User: The target is an archaeal nascent polypeptide-associated complex protein: MFPGLGGMDPRKMKMMMRQLGIKSEDLAANSVIFELEGSRLVIENPQVTVIDMGGQKTYTVVGKAREEKTAGESGEAAESGTGEEGIPESDVEMVAGQAKVSAKKARKALEETGGDIAEAIEKLSGK

The starting binder is a nanobody: QVQLQESGGGLVQAGSSLRLACAATGSTNLILFMGWYRQAPGKQRGMVAIITRLGTGTYADSVKGRFTISRDNAKNTVYLQMNSLKPEDTATYYCHALLNEAINGRLEFVDYWGQGTQVTVSS

The two are predicted to dock like this:
């Protein structure tokens, strides 16, 4: 009767999962963070389903991840600086903090040095 | 998404054995369980055996003790060993898999079916 694509009745599907000892639930999470060596993956507003099978829980996560480097960064900089077109806001804040200047001056120095943090700091500090 | 390919069907005499295989390709890591269903002419498709990702099997009463479902995790293949076959086991046997996968950004439970393989048991 169902020669090709034939979805199982959702109610029968749920009964079958219960008979097999498979439990599922949606987990309302604001974010999911994977802490990696030297970085982390952050998924905002993910969809998370928890499958419990035989006492083993599996978490399925759907969402768009962004990677954050953990070495020498520490700032949860405002997202605007994804890095593909401009100078990252985290770099501007680092230069401004180190050189003790405004963010506007730090950004301008980074633009003039092609994004080179060390050179921008030296330019702003040195004489 | 997965594709399921059955093999191992055929014509045998009552009392014989057959072994069906169902090879899964695609997003096989999303499979929660796989199994076999069968449909004889004029009858509804019925469950034969199901095996979970953890290897737990469940059988229809009519095949208990005669059929054994197993899986090879490395090959993403599920087998149905059918012993002591009876004419009543004559049917098209379909492989089935249930996945929890993303459809348009939302996790859904979605099932997939193979094309079927014919098993015919003569008296």
């Amino acid at each position: 009767m169902f020669p090709g694509l034939g979805g199982m009745d959702p109610r029968k599907m749920k009964m079958m999962m219960r008979q097999l000892g498979i439990k599922s639930e949606d987990l309302a999470a604001n974010s999911v963070i994977f802490e990696l060596e030297g970085s982390r993956l952050v998924i905002e507003n993910p969809q998370v389903t928890v499958i419990d099978m035989g006492g083993q829980k599996t978490y399925t996560v759907v969402g768009k991840a962004r990677e954050e480097k953990t070495a020498g960064e520490s700032g949860e900089a405002a997202e605007s600086g994804t890095g593909e077109e401009g100078i990252p806001e985290s770099d501007v804040e680092m230069v401004a903090g180190q050189a003790k200047v405004s963010a506007k001056k730090a950004r301008k120095a980074l633009e003039e040095t092609g994004g080179d943090i060390a050179e921008a700091i030296e330019k702003l500090s040195g004489k | 998404q997965v594709q399921l390919q059955e093999s191992g069907g055929g014509l045998v005499q009552a009392g014989s054995s057959l072994r069906l295989a169902c090879a899964a390709t695609g997003s096989t890591n999303l499979i929660l369980f796989m199994g076999w269903y069968r449909q004889a002419p004029g009858k509804q498709r019925g469950m034969v055996a199901i095996i979970t990702r953890l290897g737990t099997g469940t059988y229809a009463d009519s095949v208990k003790g005669r059929f054994t479902i197993s899986r090879d995790n490395a090959k993403n293949t599920v087998y149905l060993q059918m012993n002591s076959l009876k004419p009543e086991d004559t049917a098209t046997y379909y492989c089935h898999a249930l996945l929890n996968e993303a459809i348009n950004g939302r996790l859904e439970f979605v099932d997939y079916w193979g094309q079927g393989t014919q098993v015919t048991v003569s008296s």

Where do they meet?

Reply: The site spans the target's N-terminal loop, a helical stretch bearing Met13, Met16, Met17 and Leu20, and strands carrying Gln47, Thr49, Ile51, Met53, Thr60 and Val62. Numbering is sequential along each chain, with no antibody scheme. All structures and binding effects here are computed and would need experiments to confirm them.

User: What does Leu32Pro/Phe33Trp/Arg106Tyr do to the nanobody?

Reply: It ranks far worse than the start. In CDR1, Leu32 originally touches target Ile51 and Met53, and Phe33 meets target Met16, Leu20 and Ile22; CDR3's Arg106 is peripheral. The candidate has no reliable pose. Proline may distort the loop, or tryptophan crowd it.

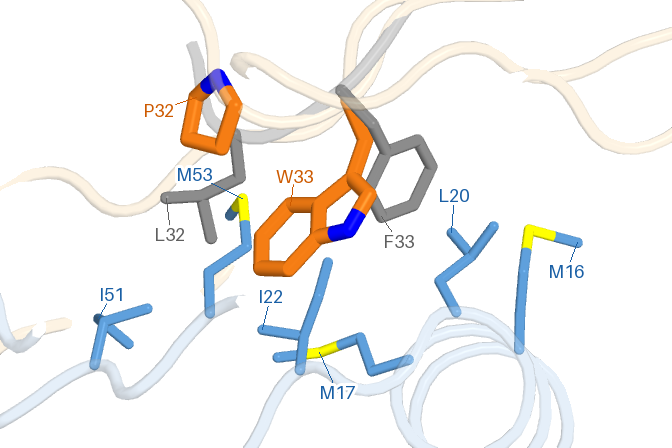
Leu32Pro/Phe33Trp laid onto the earlier pose near target Leu20 and Ile51, with old side chains gray, new ones orange and target residues blue. Dashes in these pictures mark polar contacts in a single prediction; the text counts only contacts that most of the models share.

User: And Leu98Val in CDR3?

Reply: Predicted affinity increases, making this the working design. Leu98 touches target Met13 and Met17, whereas valine keeps only Met13. Binder Phe33 now reaches target Met17, and binder Tyr94 reaches target Met1. The shorter side chain may let its neighbours settle against the target.

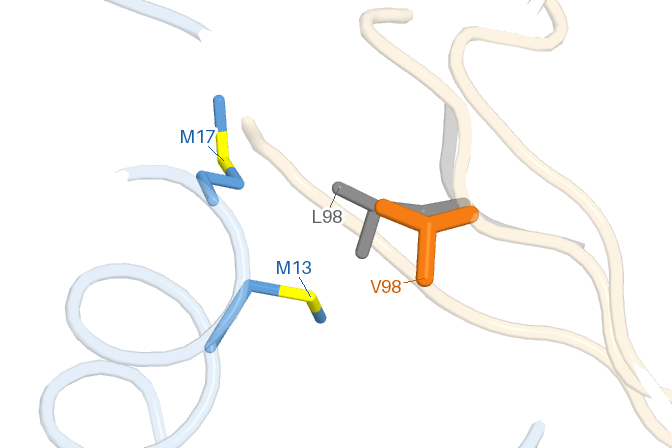
Leu98Val beside target Met13 and Met17.

User: How does Leu54Ala in CDR2 compare?

Reply: It ranks about level and is not kept. Alanine still touches target Met53, suggesting that leucine's extra length adds little.

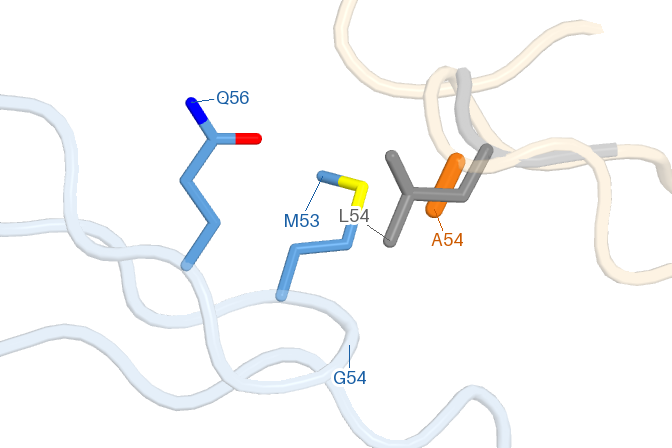
Leu54Ala near target Met53, Gly54 and Gln56.

User: What about Phe33Val/Thr52Val/Arg106Met?

Reply: The combination is predicted to impair binding. Val33 keeps target Met17 and Leu20 but loses Met16 and Ile22. In CDR2, Val52 adds target Ile22 and Met53 to Leu20, while Met106 stays peripheral. Losing the aromatic ring may outweigh those gains, though no edit is isolated.

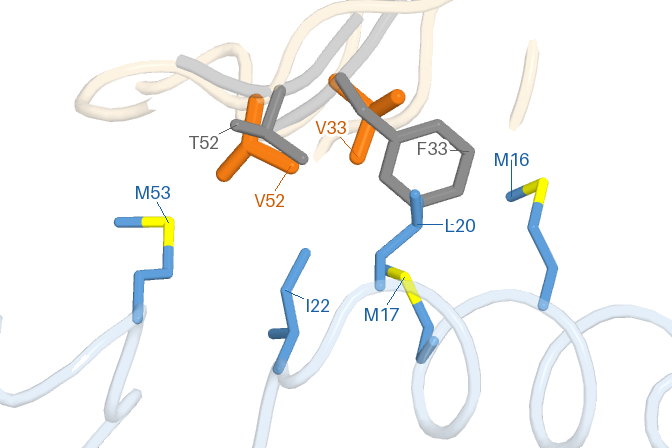
Phe33Val/Thr52Val among target Met16, Leu20, Ile22 and Met53.

User: And Thr52Glu/Arg53Lys/Asn100Ser?

Reply: Predicted affinity decreases sharply. Glu52 only grazes target Leu20, against which threonine rests. Lys53 preserves CDR2's contact with target Met53, and CDR3 position 100 remains marginal. A carboxylate beside nonpolar side chains is a plausible cause, since it is costly to strip of water.

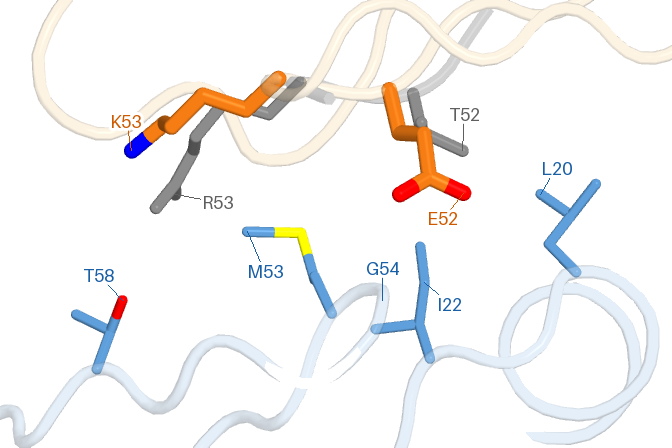
Thr52Glu/Arg53Lys near target Leu20 and Met53.

User: How does Asp111Lys in CDR3 fare?

Reply: It ranks worse. Asp111 hydrogen-bonds to the backbone of target Gly7 and Met8, and its own backbone pairs with target Gly6. Lysine still touches target Met8 and Met13 but loses those bonds. A short carboxylate can accept bonds from backbone NH groups and lysine's amine cannot, which likely explains the drop.

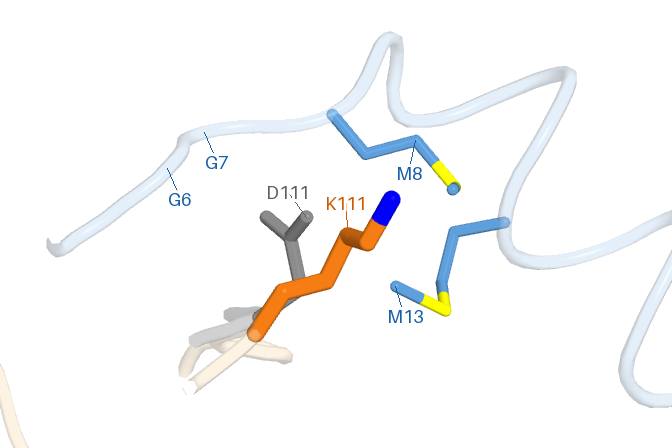
Asp111Lys beside target Gly6, Gly7, Met8 and Met13.

User: What happens with Phe33Trp/Val98Tyr/Ala102Trp?

Reply: This candidate ranks far worse. Trp33 keeps phenylalanine's partners, Tyr98 adds target Met17 to Met13, and CDR3's Trp102 touches target Val62 as alanine does. Binder Asp111 loses target Met13. The contacts hardly explain so large a fall, though the bigger rings may strain the fit.

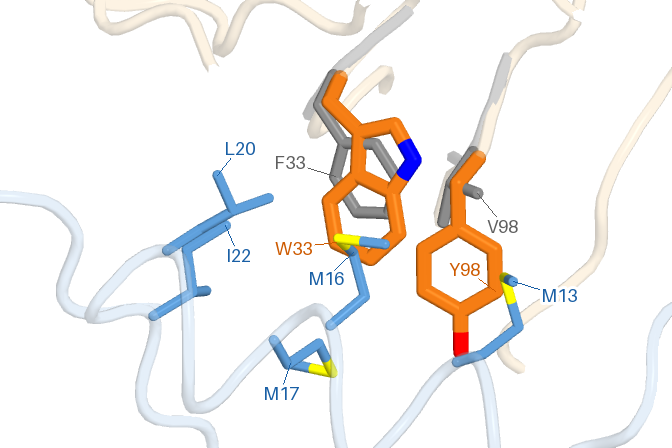
Phe33Trp/Val98Tyr against target Met13, Met16, Met17 and Leu20.

User: And Thr52Val/Leu107Tyr/Asp111Ile?

Reply: Binding is predicted to be greatly impaired, and no dependable pose emerges. In the working design, CDR3's Leu107 lies across target Gln47, Thr49, Thr60 and Val62. Changing it while removing the carboxylate of Asp111 may disturb both attachments at once; Val52's share is unknown.

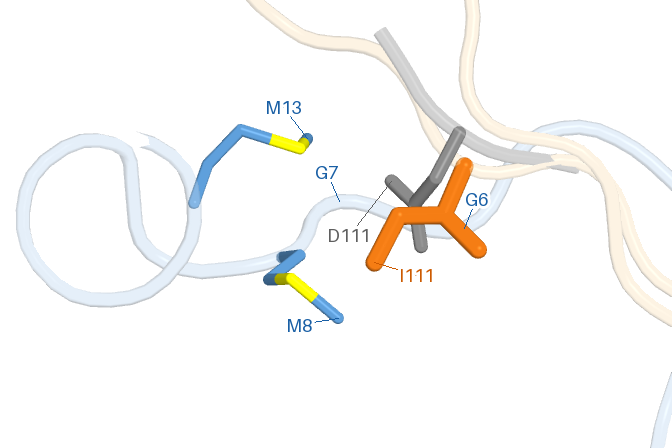
Asp111Ile laid onto the earlier pose beside target Gly6, Gly7 and Met8.

User: What about Leu54Val/His96Arg/Arg106Asn?

Reply: Predicted affinity decreases. Val54 adds target Gln56 to Met53, and Asn106 hydrogen-bonds to target Gln47. However, CDR3's His96 rests on target Met8, and arginine gives up that contact. Framework residues Arg45 and Tyr94 also lose target Met1, so a looser hold on the target's N-terminus may be responsible.

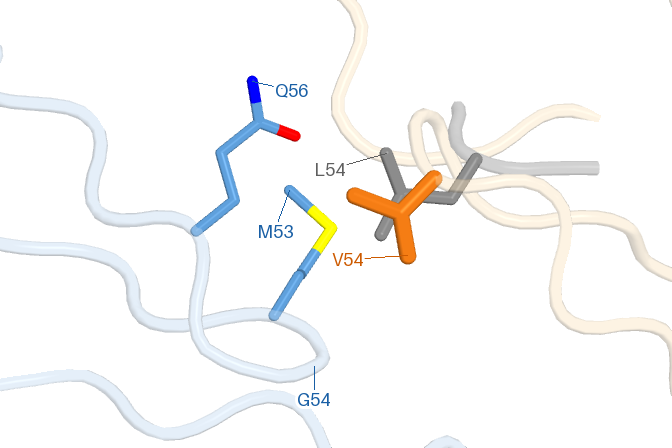
Leu54Val near target Met53 and Gln56.

User: What does Arg106Ser do alone?

Reply: Predicted affinity is essentially unchanged, and the working design stays. Both side chains only skim target Gln47, so arginine's length and charge seem dispensable.

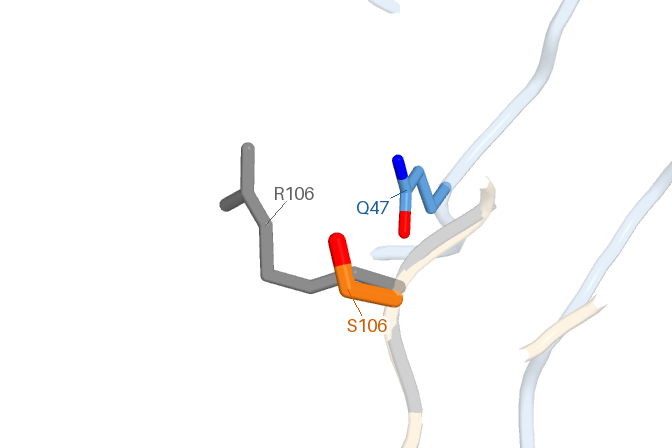
Arg106Ser near target Gln47.

User: And Arg53Ser/Thr58Ser/Leu107Tyr?

Reply: These are predicted to impair binding. Ser53 largely lets go of target Met53, while CDR2 position 58 stays at the fringe of target Leu20. Tyr107 retains the backbone hydrogen bond to target Gln47 and touches Thr60 and Val62, but no longer nestles against Gln47 or Thr49. Either loss of packing could matter.

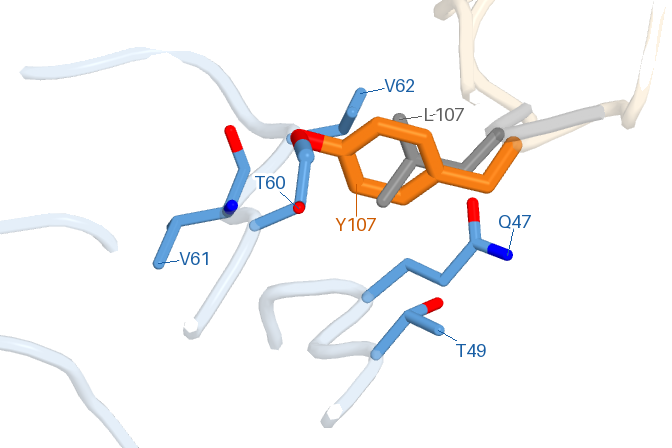
Leu107Tyr over target Gln47, Thr49, Thr60 and Val62.

User: How about Phe109Gly in CDR3?

Reply: That ranks worse. The ring bridges target Met13 and Met17 in the helical stretch and Ser24 and Ile51 in the strands. Glycine merely brushes Met13, probably leaving a hydrophobic gap and a floppier loop.

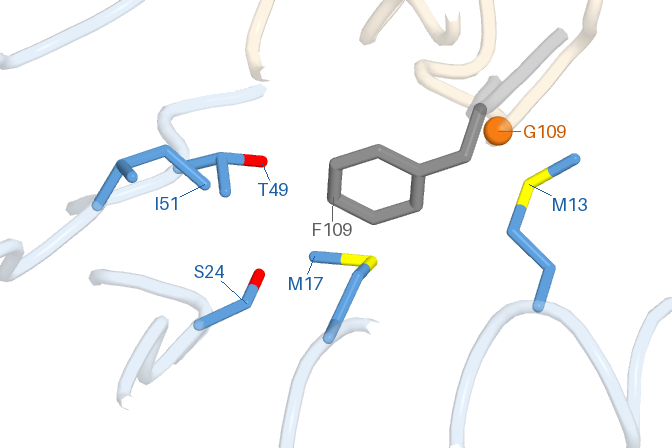
Phe109Gly amid target Met13, Met17, Ser24 and Ile51.

User: What comes of Leu32Met/Ile50Arg/Val98Ile?

Reply: There is a large decrease in predicted affinity. Met32 keeps target Ile51 but loses Met53. CDR2's Arg50 and Ile98 each add target Met16 to their existing partners, Leu20 and Met13 respectively. Arginine's charge may sit poorly on this oily surface, but the edits cannot be separated.

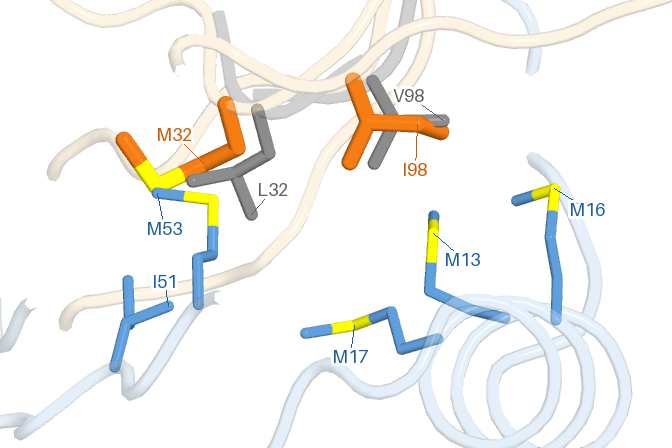
Leu32Met/Val98Ile near target Met13, Met16, Ile51 and Met53.

User: And His96Asn/Arg106Leu/Leu107Gly?

Reply: The candidate ranks worse. Asn96 scarcely reaches target Met8, and Gly107 keeps its backbone bond to target Gln47 while losing all of leucine's packing. Leu106 now leans on that glutamine, apparently too little to compensate.

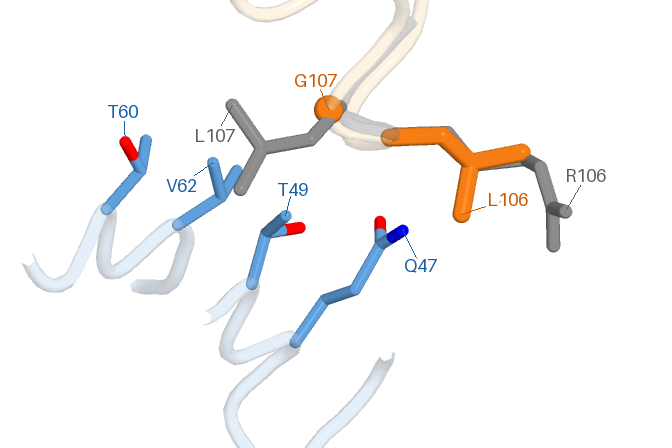
Arg106Leu/Leu107Gly beside target Gln47, Thr49, Thr60 and Val62.

User: What about Leu32Val/Thr52Tyr/Gly105Ser?

Reply: Predicted affinity decreases. Val32 keeps leucine's partners. Tyr52 trades packing on target Leu20 for a hydrogen bond to its backbone and contacts with Ile22 and Met53, while CDR3's Ser105 gains a backbone bond to target Gln47. Binder Leu54 loses target Met53 and binder Asp111 loses packing on target Met8, so the new bonds may come at the cost of fit.

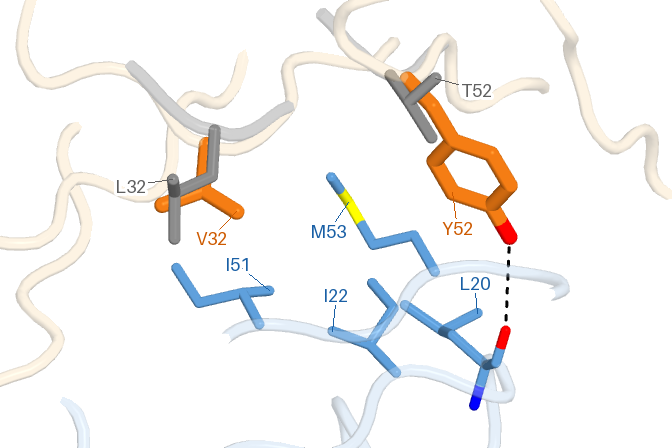
Thr52Tyr/Leu32Val near target Leu20, Ile22, Ile51 and Met53, with the old binder laid onto the new pose.

User: And Thr28Ile/Asn29Leu/Thr58Asn?

Reply: These are predicted to improve binding and enter the working design. In CDR1, Leu29 reaches target Thr60, where asparagine has no lasting contact, and neighbouring Leu30 joins it. Ile28 makes no stable contact, and binder position 58 remains marginal. Binder Leu32 shifts from target Met53 to Met17, while binder Phe33 and Ala102 lose target Met17 and Val62 respectively. Extra nonpolar coverage of the strands plausibly helps, though no single edit can take the credit.

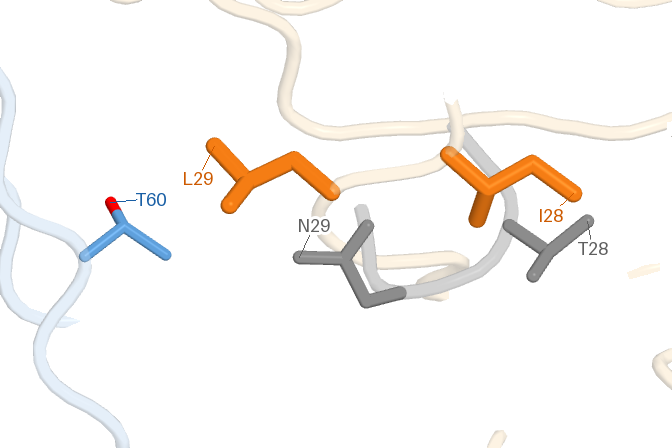
Asn29Leu/Thr28Ile with target Thr60, the old binder laid onto the new pose.

User: Which design is best overall?

Reply: The one carrying Thr28Ile/Asn29Leu/Thr58Asn/Leu98Val, which ranks far better than the start and has a confidently predicted interface: QVQLQESGGGLVQAGSSLRLACAATGSILLILFMGWYRQAPGKQRGMVAIITRLGTGNYADSVKGRFTISRDNAKNTVYLQMNSLKPEDTATYYCHAVLNEAINGRLEFVDYWGQGTQVTVSS

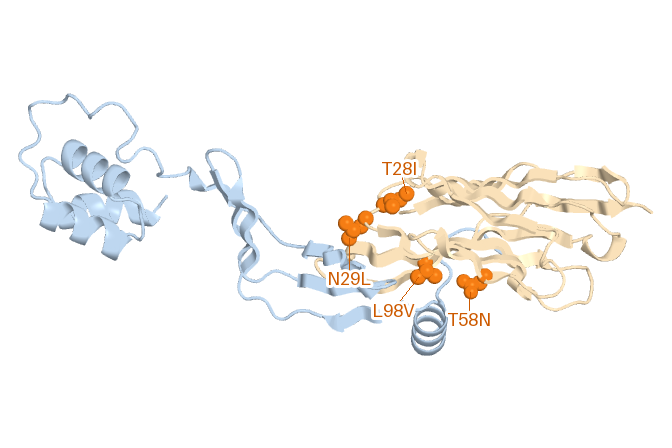
The final complex, with the target pale blue, the binder pale orange and side chains that differ from the start as orange spheres.

User: What does this target want from a binder?

Reply: The predictions favor well-fitted hydrophobic side chains, plus hydrogen bonds to the target's N-terminal backbone. Single edits give the clearest evidence: a compact valine at binder position 98 against target Met13, phenylalanine at 109 between helix and strands, and aspartate at 111 beside target Gly7 and Met8. Binder positions 54 and 106 tolerate smaller residues.

Combined edits suggest, less firmly, keeping binder Phe33, Ile50 and Thr52 around target Leu20, binder His96 near target Met8, and binder Leu29, Leu32 and Leu107 on the strands. The predictions disfavor charges at binder positions 50 and 52, bulkier rings at 33 and 98, and stripping the side chains from 107 or 109. Added contacts alone do not ensure a better rank.